# Side-chain replacements in a minibinder against ribosomal protein uL23

The target is the bacterial large ribosomal subunit protein uL23.

Target sequence: MKDAYQVILQPLITEKSTIFRESNKYAFVVDRKATKPQIRRAAEELFDIEGDILKIRTMRVRGKPKGKMLRYQRGRKPHWKKAIITLKEGATIQAFETI

Starting binder, the first reference: SEVERLDRKIRRLRRMIRKHLEEYKDDPDYRQVLEMFRAGKSPEEIAEVAKELAKRNPNLWIPYMMFVGLAKLYKKRAAAEAAQ

Co-folded model of the target and the binder:
Amino acid sequence: MKDAYQVILQPLITEKSTIFRESNKYAFVVDRKATKPQIRRAAEELFDIEGDILKIRTMRVRGKPKGKMLRYQRGRKPHWKKAIITLKEGATIQAFETI
Amino acid sequence: SEVERLDRKIRRLRRMIRKHLEEYKDDPDYRQVLEMFRAGKSPEEIAEVAKELAKRNPNLWIPYMMFVGLAKLYKKRAAAEAAQ
């Protein structure tokens, strides 16, 4: 079994993060092989939000190509997985409030 | 009881934090966070340090998230105890 920190790897902060928080949505980088049930369990354990998760959406994001400077950037960056967690009204994830 | 439930969650999360920090203690940034944890610094204080470190060492986002979570549990436990 993976520990929660092996599933949820970091908060994903963008200029749209404020809009997401107003809609109770929180984005994270997650392990590429993580399933929605694994992400749910990890978030519940890390953030103490058991029962507060309405929805989890995932998408695979390709790593950036190394096309411009091929000689020293052999290969490509690995693709990564994004998860967007929607919480019920009144629940929050405080990790985003100080970023 | 709610205090007992929160204490179990706190013990579990603290165990996870220790395991993770010990695993990476050769990293100087992780060592700084581990030393603060061992010294009994508050989770809020440690989270602020981890957040600043994460700006240059992205691995530290994991300790940051864990200490933010621990701070939340301590706040909930204090409120539950006061309500008794």
């Amino acid at each position: 079994m993976k520990d929660a920190y092996q599933v949820i790897l970091q908060p994903l902060i963008t200029e749209k993060s404020t809009i997401f928080r107003e809609s109770n949505k929180y984005a994270f980088v997650v392990d590429r092989k993580a399933t929605k049930p694994q992400i749910r369990r990890a978030a519940e354990e890390l953030f103490d939000i058991e029962g507060d998760i309405l929805k989890i959406r995932t998408m695979r994001v390709r790593g950036k190509p190394k096309g411009k400077m091929l000689r020293y950037q052999r290969g490509r960056k690995p693709h990564w997985k994004k998860a967007i967690i929607t919480l019920k009204e009144g629940a929050t994830i405080q990790a985003f409030e100080t970023i | 009881s709610e205090v007992e439930r929160l204490d179990r969650k706190i013990r579990r999360l603290r165990r996870m934090i220790r395991k993770h920090l010990e695993e990476y203690k050769d990293d100087p940034d992780y060592r700084q966070v581990l030393e603060m944890f061992r010294a009994g610094k508050s989770p809020e204080e440690i989270a602020e340090v981890a957040k600043e470190l994460a700006k240059r060492n992205p691995n530290l986002w994991i300790p940051y998230m864990m200490f933010v979570g621990l701070a939340k549990l301590y706040k909930k436990r204090a409120a539950a105890e006061a309500a008794q």

No binder here has been made or assayed, so all structures and outcomes are predictions.

## Arg19, Val62 and Leu65

Q: What happens on changing the binder's lysine 19 to arginine in helix 1, with isoleucine 62 to valine and methionine 65 to leucine in helix 4?

A: The calculation disfavors this variant and cannot place it reliably. In the reference, Lys19 pairs with target Asp3, Ile62 touches target Tyr5 and Leu9, and Met65 nestles among target residues including Pro11, Phe28 and Phe47. Shorter side chains may fill this hydrophobic surface less well.

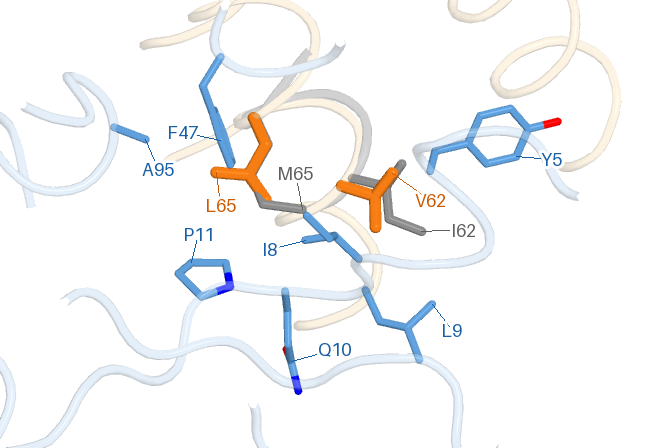
Methionine 65 to leucine and isoleucine 62 to valine near target Tyr5, Leu9, Pro11 and Phe47, with old side chains gray, new ones orange and target residues blue. Each close-up shows one of several predicted models, with close polar atoms joined by dashes; some don't hold up in repeat predictions, and the text doesn't count them.

## Phe20 and Thr62

Q: How about histidine 20 to phenylalanine in helix 1, with isoleucine 62 to threonine?

A: Binding is predicted to diminish greatly, and no dependable complex emerges. Both original residues lean on target Tyr5. A polar threonine may suit that ring and target Leu9 poorly, though either replacement could be responsible.

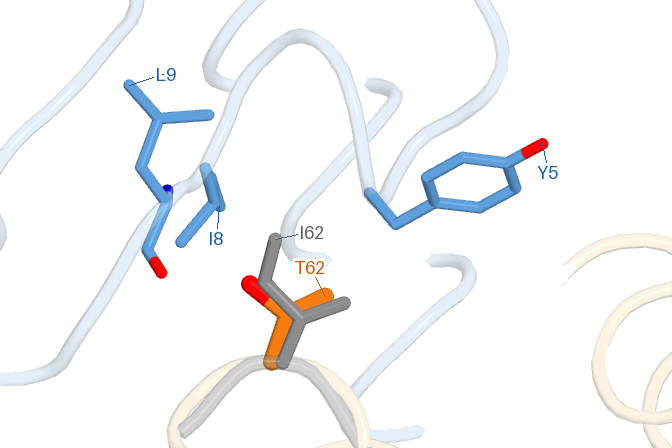
Isoleucine 62 to threonine, overlaid on the reference pose beside target Tyr5, Ile8 and Leu9.

## Val12 and Asn19

Q: What follows from arginine 12 to valine and lysine 19 to asparagine, both in helix 1?

A: This pair is strongly disfavored by the calculation, and its placement is uncertain. Arg12 and Lys19 form salt bridges with target Glu45 and Asp3, respectively, which neutral side chains cannot reproduce.

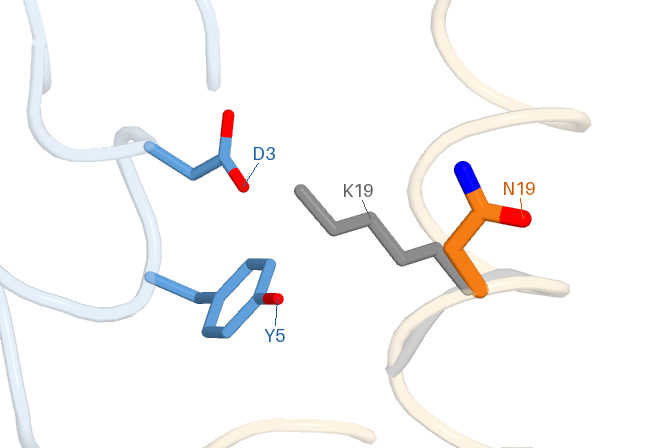
Lysine 19 to asparagine, overlaid on the reference pose near target Asp3 and Tyr5.

## Leu51 and Leu62

Q: And lysine 51 to leucine in helix 3, with isoleucine 62 to leucine?

A: The calculation favors it, making this the reference. Position 51 gives up a hydrogen bond to the backbone of target Thr98, while Leu62 still covers target Tyr5 and Leu9. Binder Met66 gains target Leu46, and binder Met65 trades target Ile8 and Leu9 for Ala95. Leucine's different branching may let helix 4 settle better, but neither replacement is tested alone.

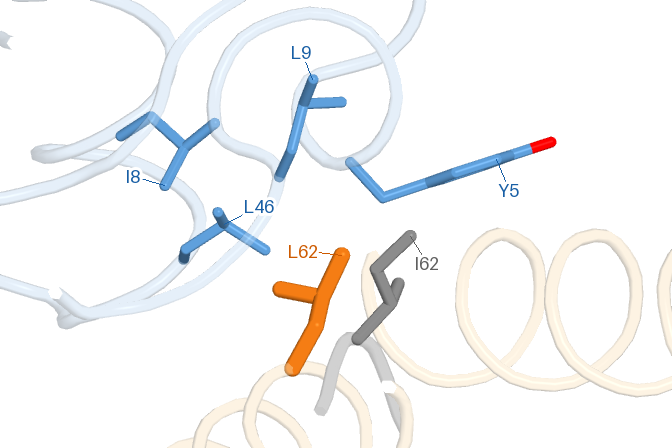
Isoleucine 62 to leucine among target Tyr5, Ile8, Leu9 and Leu46.

## Thr51 and Trp65

Q: What comes of leucine 51 to threonine and methionine 65 to tryptophan?

A: Predicted binding diminishes sharply, leaving no trustworthy pose. Leu51 only grazes target Thr98, whereas Met65 fits between target Pro11, Phe28, Phe47 and Ala95. A rigid indole is plausibly too bulky for that pocket.

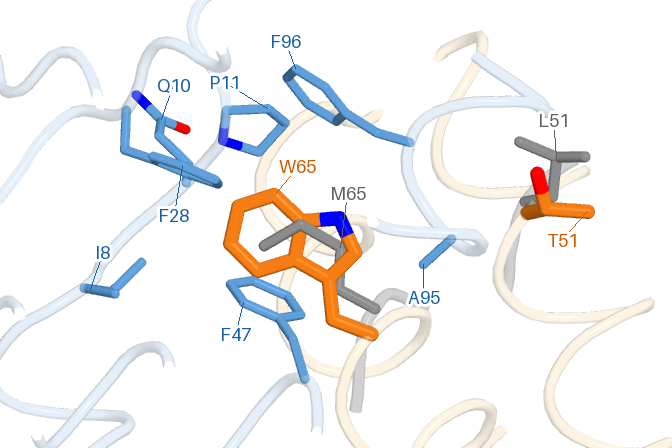
Methionine 65 to tryptophan and leucine 51 to threonine, with target Pro11, Phe28, Phe47 and Ala95.

## Phe20 and Phe64

Q: How does histidine 20 to phenylalanine fare with tyrosine 64 to phenylalanine in helix 4?

A: The calculation strongly disfavors the combination and finds no convincing arrangement. Binder Tyr64 hydrogen-bonds to target Thr98 and the backbone of Ala95, and phenylalanine lacks its hydroxyl. Yet Phe20, which alters a contact with target Tyr5, also appears in an earlier disfavored variant, so the cause remains open.

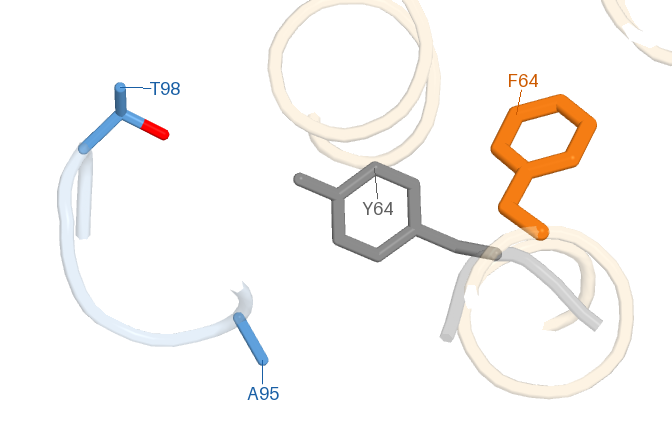
Tyrosine 64 to phenylalanine beside target Ala95 and Thr98.

## Glu12 and Gly19

Q: What about arginine 12 to glutamate and lysine 19 to glycine?

A: These replacements are predicted to diminish binding. Their salt bridges to target Glu45 and Asp3 vanish, and Gly19 scarcely reaches target Tyr5. Binder Arg15 takes over the pairing with Asp3, perhaps cushioning the loss of positive charge opposite this acidic surface.

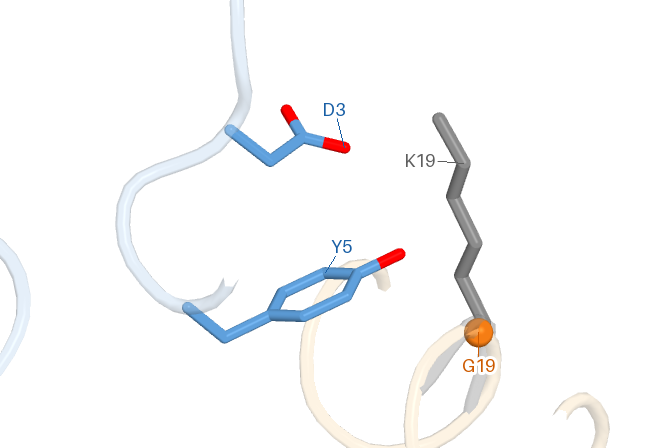
Lysine 19 to glycine near target Asp3 and Tyr5.

## Glu64, Leu65 and Ile66

Q: Along helix 4, what do tyrosine 64 to glutamate, methionine 65 to leucine and methionine 66 to isoleucine do?

A: They are heavily disfavored by the calculation, with no reliable pose. The original trio spans a hydrophobic stretch of the target that includes Ala95, Phe47, Leu46 and Tyr5. A charged residue and two branched ones probably follow it less well than a ring and two flexible methionines.

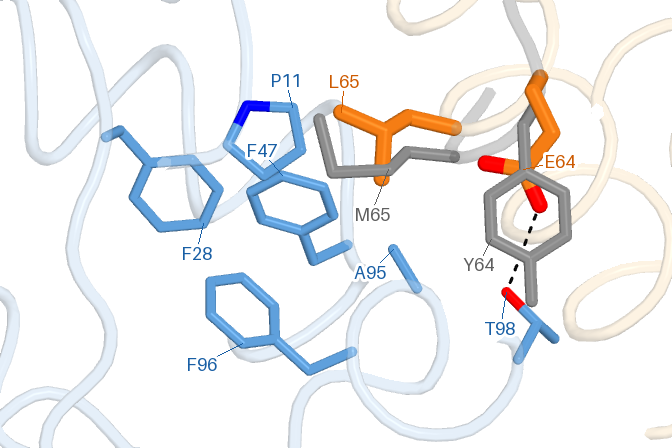
Methionine 65 to leucine and tyrosine 64 to glutamate, with target Phe28, Phe47, Ala95 and Thr98.

## Val20 and Asn61

Q: Where do histidine 20 to valine and, in helix 4, tryptophan 61 to asparagine lead?

A: Binding is predicted to diminish greatly. Val20 still meets target Tyr5, and Asn61 keeps target Pro11 but loses Ile13 and Ile99. Binder Leu62 and Met66 both leave Tyr5, and Leu62 also leaves target Leu9, so a wider loosening may explain the result.

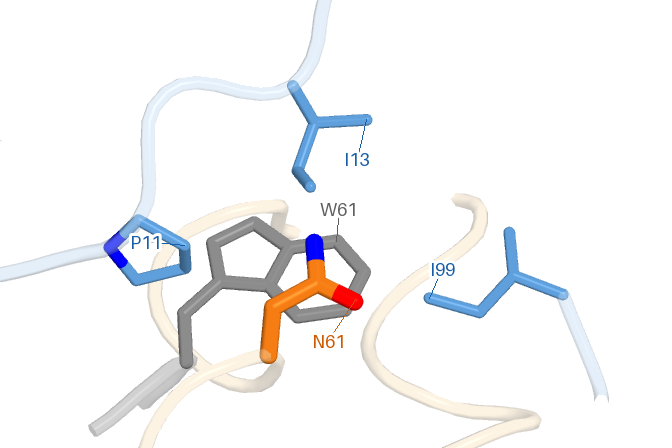
Tryptophan 61 to asparagine beside target Pro11, Ile13 and Ile99.

## Thr69 and Arg75

Q: Further along helix 4, what is the effect of glycine 69 to threonine and lysine 75 to arginine?

A: A large boost in binding is predicted, and both replacements enter the reference. Where glycine hardly meets the target, Thr69 rests against target Leu46 and Phe47 and hydrogen-bonds to the Leu46 backbone. Arg75 hydrogen-bonds to target Gln94, where lysine has no lasting partner, and binder Lys72 gains a salt bridge with target Asp48. Filling the space at 69 likely helps, though the credit may be shared.

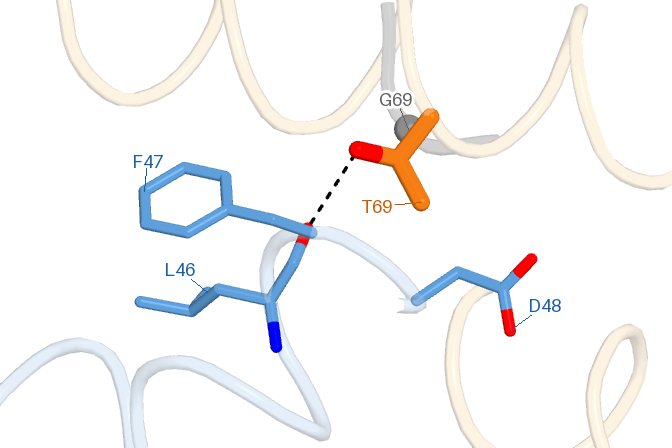
Glycine 69 to threonine with target Leu46, Phe47 and Asp48.

## Arg72 and Arg76

Q: How do lysine 72 to arginine and lysine 76 to arginine in helix 4 compare?

A: Predicted binding is about level, so the lysines stay. Both arginines preserve salt bridges to target Asp48, suggesting that either positive side chain serves. The loss of Lys72's hydrogen bonds to the target backbone, and of binder Arg12's bridge to target Glu45, carries no evident net cost.

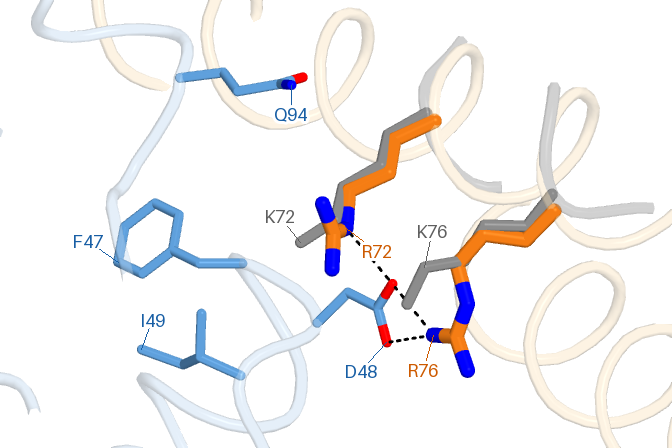
Lysine 72 to arginine and lysine 76 to arginine around target Phe47, Asp48 and Gln94.

## Tyr20, Trp23 and Tyr76

Q: What of histidine 20 to tyrosine and glutamate 23 to tryptophan in helix 1, plus lysine 76 to tyrosine?

A: The calculation has no clear preference, and the reference stands. Tyr20 retains target Tyr5, but position 23 loses its hydrogen bond to that residue and merely brushes target Tyr72. Position 76 loses its bridge to target Asp48. New contacts from binder Tyr24 and Tyr30 to target Leu70 may compensate.

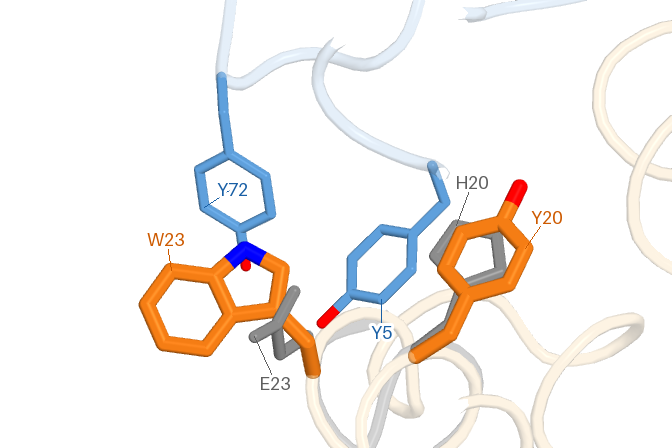
Glutamate 23 to tryptophan and histidine 20 to tyrosine, with target Tyr5 and Tyr72.

## Glu9 and Ser72

Q: What results from lysine 9 to glutamate in helix 1 and lysine 72 to serine?

A: The variant is disfavored by the calculation. Lys9 bridges to target Asp48 and Glu50, while Lys72 holds Asp48 and the adjoining backbone. Neither replacement keeps these contacts, and the acidic target loop may repel Glu9.

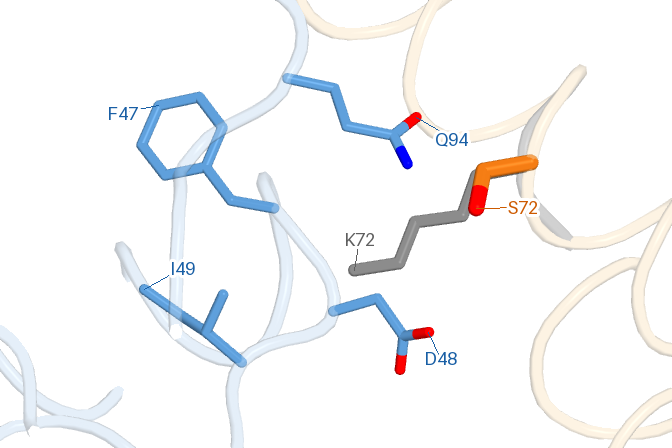
Lysine 72 to serine near target Phe47, Asp48 and Gln94.

## Phe64 and Ala69

Q: What if we change tyrosine 64 to phenylalanine and threonine 69 to alanine?

A: Predicted binding diminishes steeply, and the pose becomes uncertain. Each replacement removes a hydroxyl: Tyr64's reaches target Thr98, and Thr69's the backbone of target Leu46. This pair alone cannot tell us which change matters more.

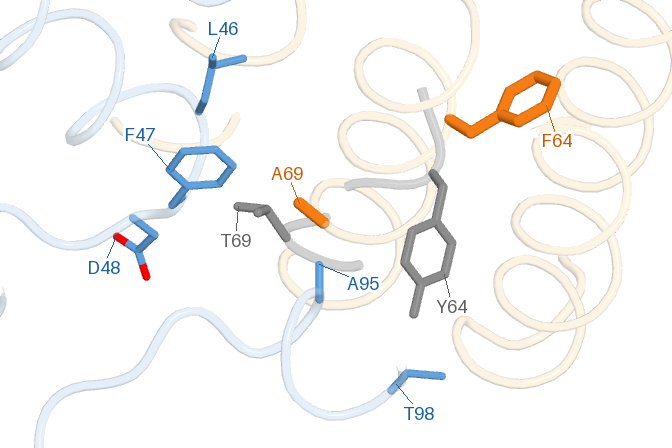
Threonine 69 to alanine and tyrosine 64 to phenylalanine, overlaid on the reference pose with target Leu46, Phe47, Ala95 and Thr98.

## Arg64, Tyr65 and Arg76

Q: And tyrosine 64 to arginine, methionine 65 to tyrosine and lysine 76 to arginine?

A: The calculation disfavors them. Even so, Arg64 hydrogen-bonds to the target backbone at Ala95 and Glu97, Tyr65 occupies methionine's pocket and adds target Ile93, and Arg76 keeps target Asp48. These contacts do not explain the decline, although losses elsewhere, such as binder Met16 leaving target Leu46, may contribute.

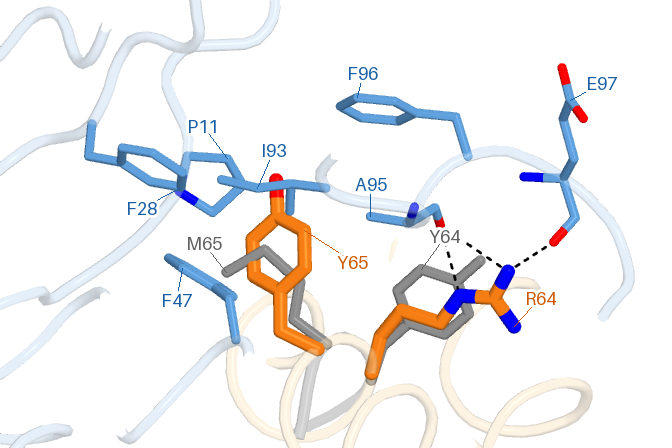
Methionine 65 to tyrosine and tyrosine 64 to arginine among target Phe28, Phe47, Ile93, Ala95 and Glu97.

## Pro23 and Val58

Q: What happens with glutamate 23 to proline and, in helix 4, proline 58 to valine?

A: Binding is predicted to stay much the same, and neither is kept. Pro23 abandons target Tyr5, while position 58 only skims target Gln10 before and after. Glu23's hydrogen bond again seems dispensable.

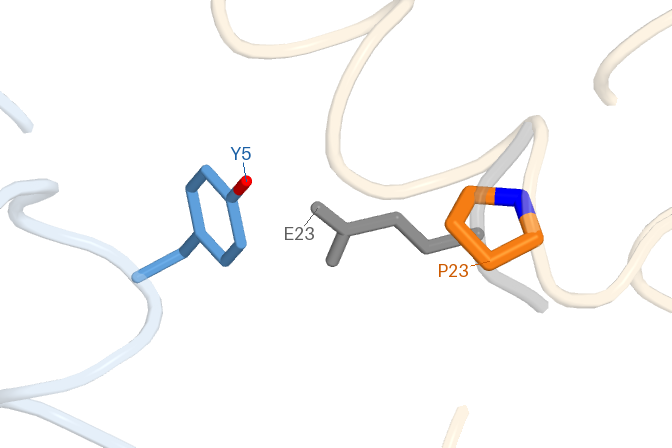
Glutamate 23 to proline beside target Tyr5.

## Met20 and Ala69

Q: How does histidine 20 to methionine combine with threonine 69 to alanine?

A: The variant is neither favored nor disfavored by the calculation, so the reference remains. Met20 lies against target Tyr5, and Ala69 keeps target Phe47 without the hydrogen bond to Leu46. This points toward Phe64 as the costlier partner in the earlier Ala69 variant, though new contacts here, such as binder Leu62 with target Phe47, could mask a loss.

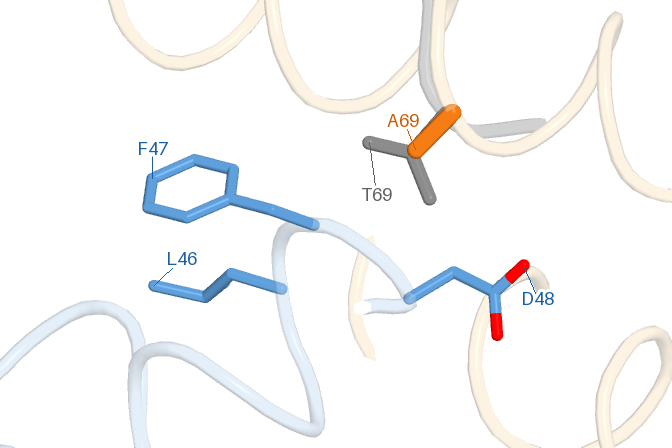
Threonine 69 to alanine with target Leu46, Phe47 and Asp48.

## Glu24, Ala61 and Ala68

Q: What comes of tyrosine 24 to glutamate in helix 1, with tryptophan 61 to alanine and valine 68 to alanine in helix 4?

A: Together they are predicted to boost binding, and the variant becomes the reference. Position 24 has no stable target partner either way. Ala61 keeps target Pro11 but not Ile13 or Ile99, and Ala68 largely withdraws from target Gln94 and Ala95. Binder Leu51 now reaches Ile99, Tyr64 rests on target Thr98 without its hydrogen bond, and Arg75 releases Gln94. Smaller, helix-favoring alanines may improve the seating, but the contacts offer no clear explanation.

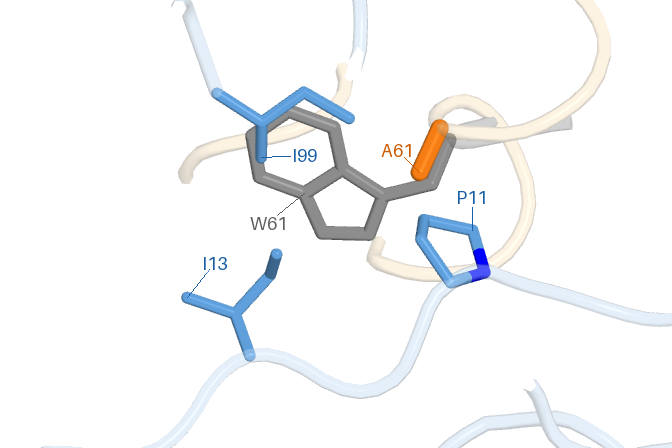
Tryptophan 61 to alanine beside target Pro11, Ile13 and Ile99.

## Asp59 and Ala66

Q: What do asparagine 59 to aspartate and methionine 66 to alanine, both in helix 4, bring?

A: The calculation strongly disfavors this variant. Ala66 loses methionine's contact with target Leu46, position 59 remains peripheral near target Gln10, and the binder shifts. The missing hydrophobic support is a plausible cause, though the new charge cannot be excluded.

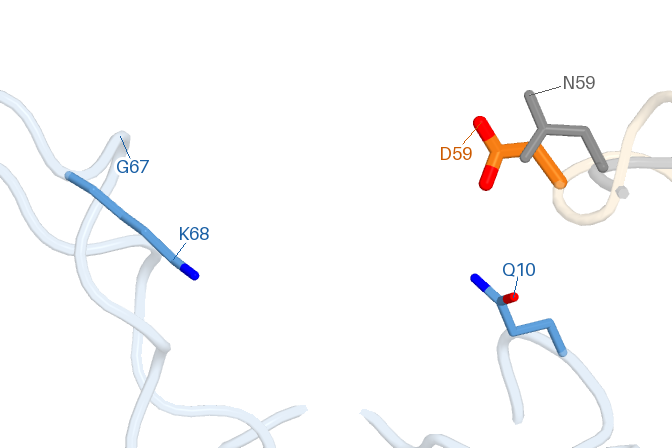
Asparagine 59 to aspartate with target Gln10, Gly67 and Lys68.

## What the predictions favor

The best design carries Glu24, Leu51, Ala61, Leu62, Ala68, Thr69 and Arg75. It is strongly favored over the start, and its interface is modelled with confidence.

Final binder: SEVERLDRKIRRLRRMIRKHLEEEKDDPDYRQVLEMFRAGKSPEEIAEVALELAKRNPNLALPYMMFATLAKLYRKRAAAEAAQ

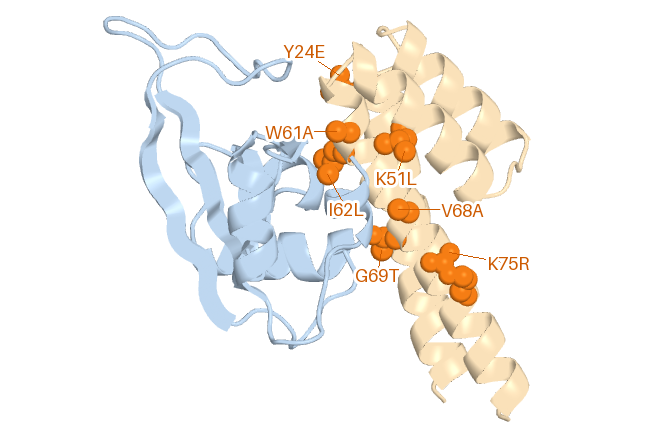
The final complex, with the target pale blue, the binder pale orange and side chains that differ from the start as orange spheres.

The predictions favor a hydrophobic center on binder helix 4: flexible Met65 among target Pro11, Phe28 and Phe47, Leu62 on target Tyr5 and Leu9, Met66 on target Leu46, and Tyr64 along target Ala95 and Thr98. Position 69 suits a small side chain against target Phe47, either threonine or, in one combination, alanine. Alanine suffices at 61 and 68. From helix 1, Met16 and His20 cover target Tyr5, with tyrosine or methionine also tolerated at 20.

Around this center, the predictions favor positive charge, with binder Lys9, Lys72 and Lys76 facing the target's Asp48 loop and Lys19 facing target Asp3. They argue against removing these charges in pairs, replacing Tyr64 or the methionines at 65 and 66, shortening position 62, or using phenylalanine at 20 or asparagine at 61. Every variant combines replacements, so each single-position preference remains an inference.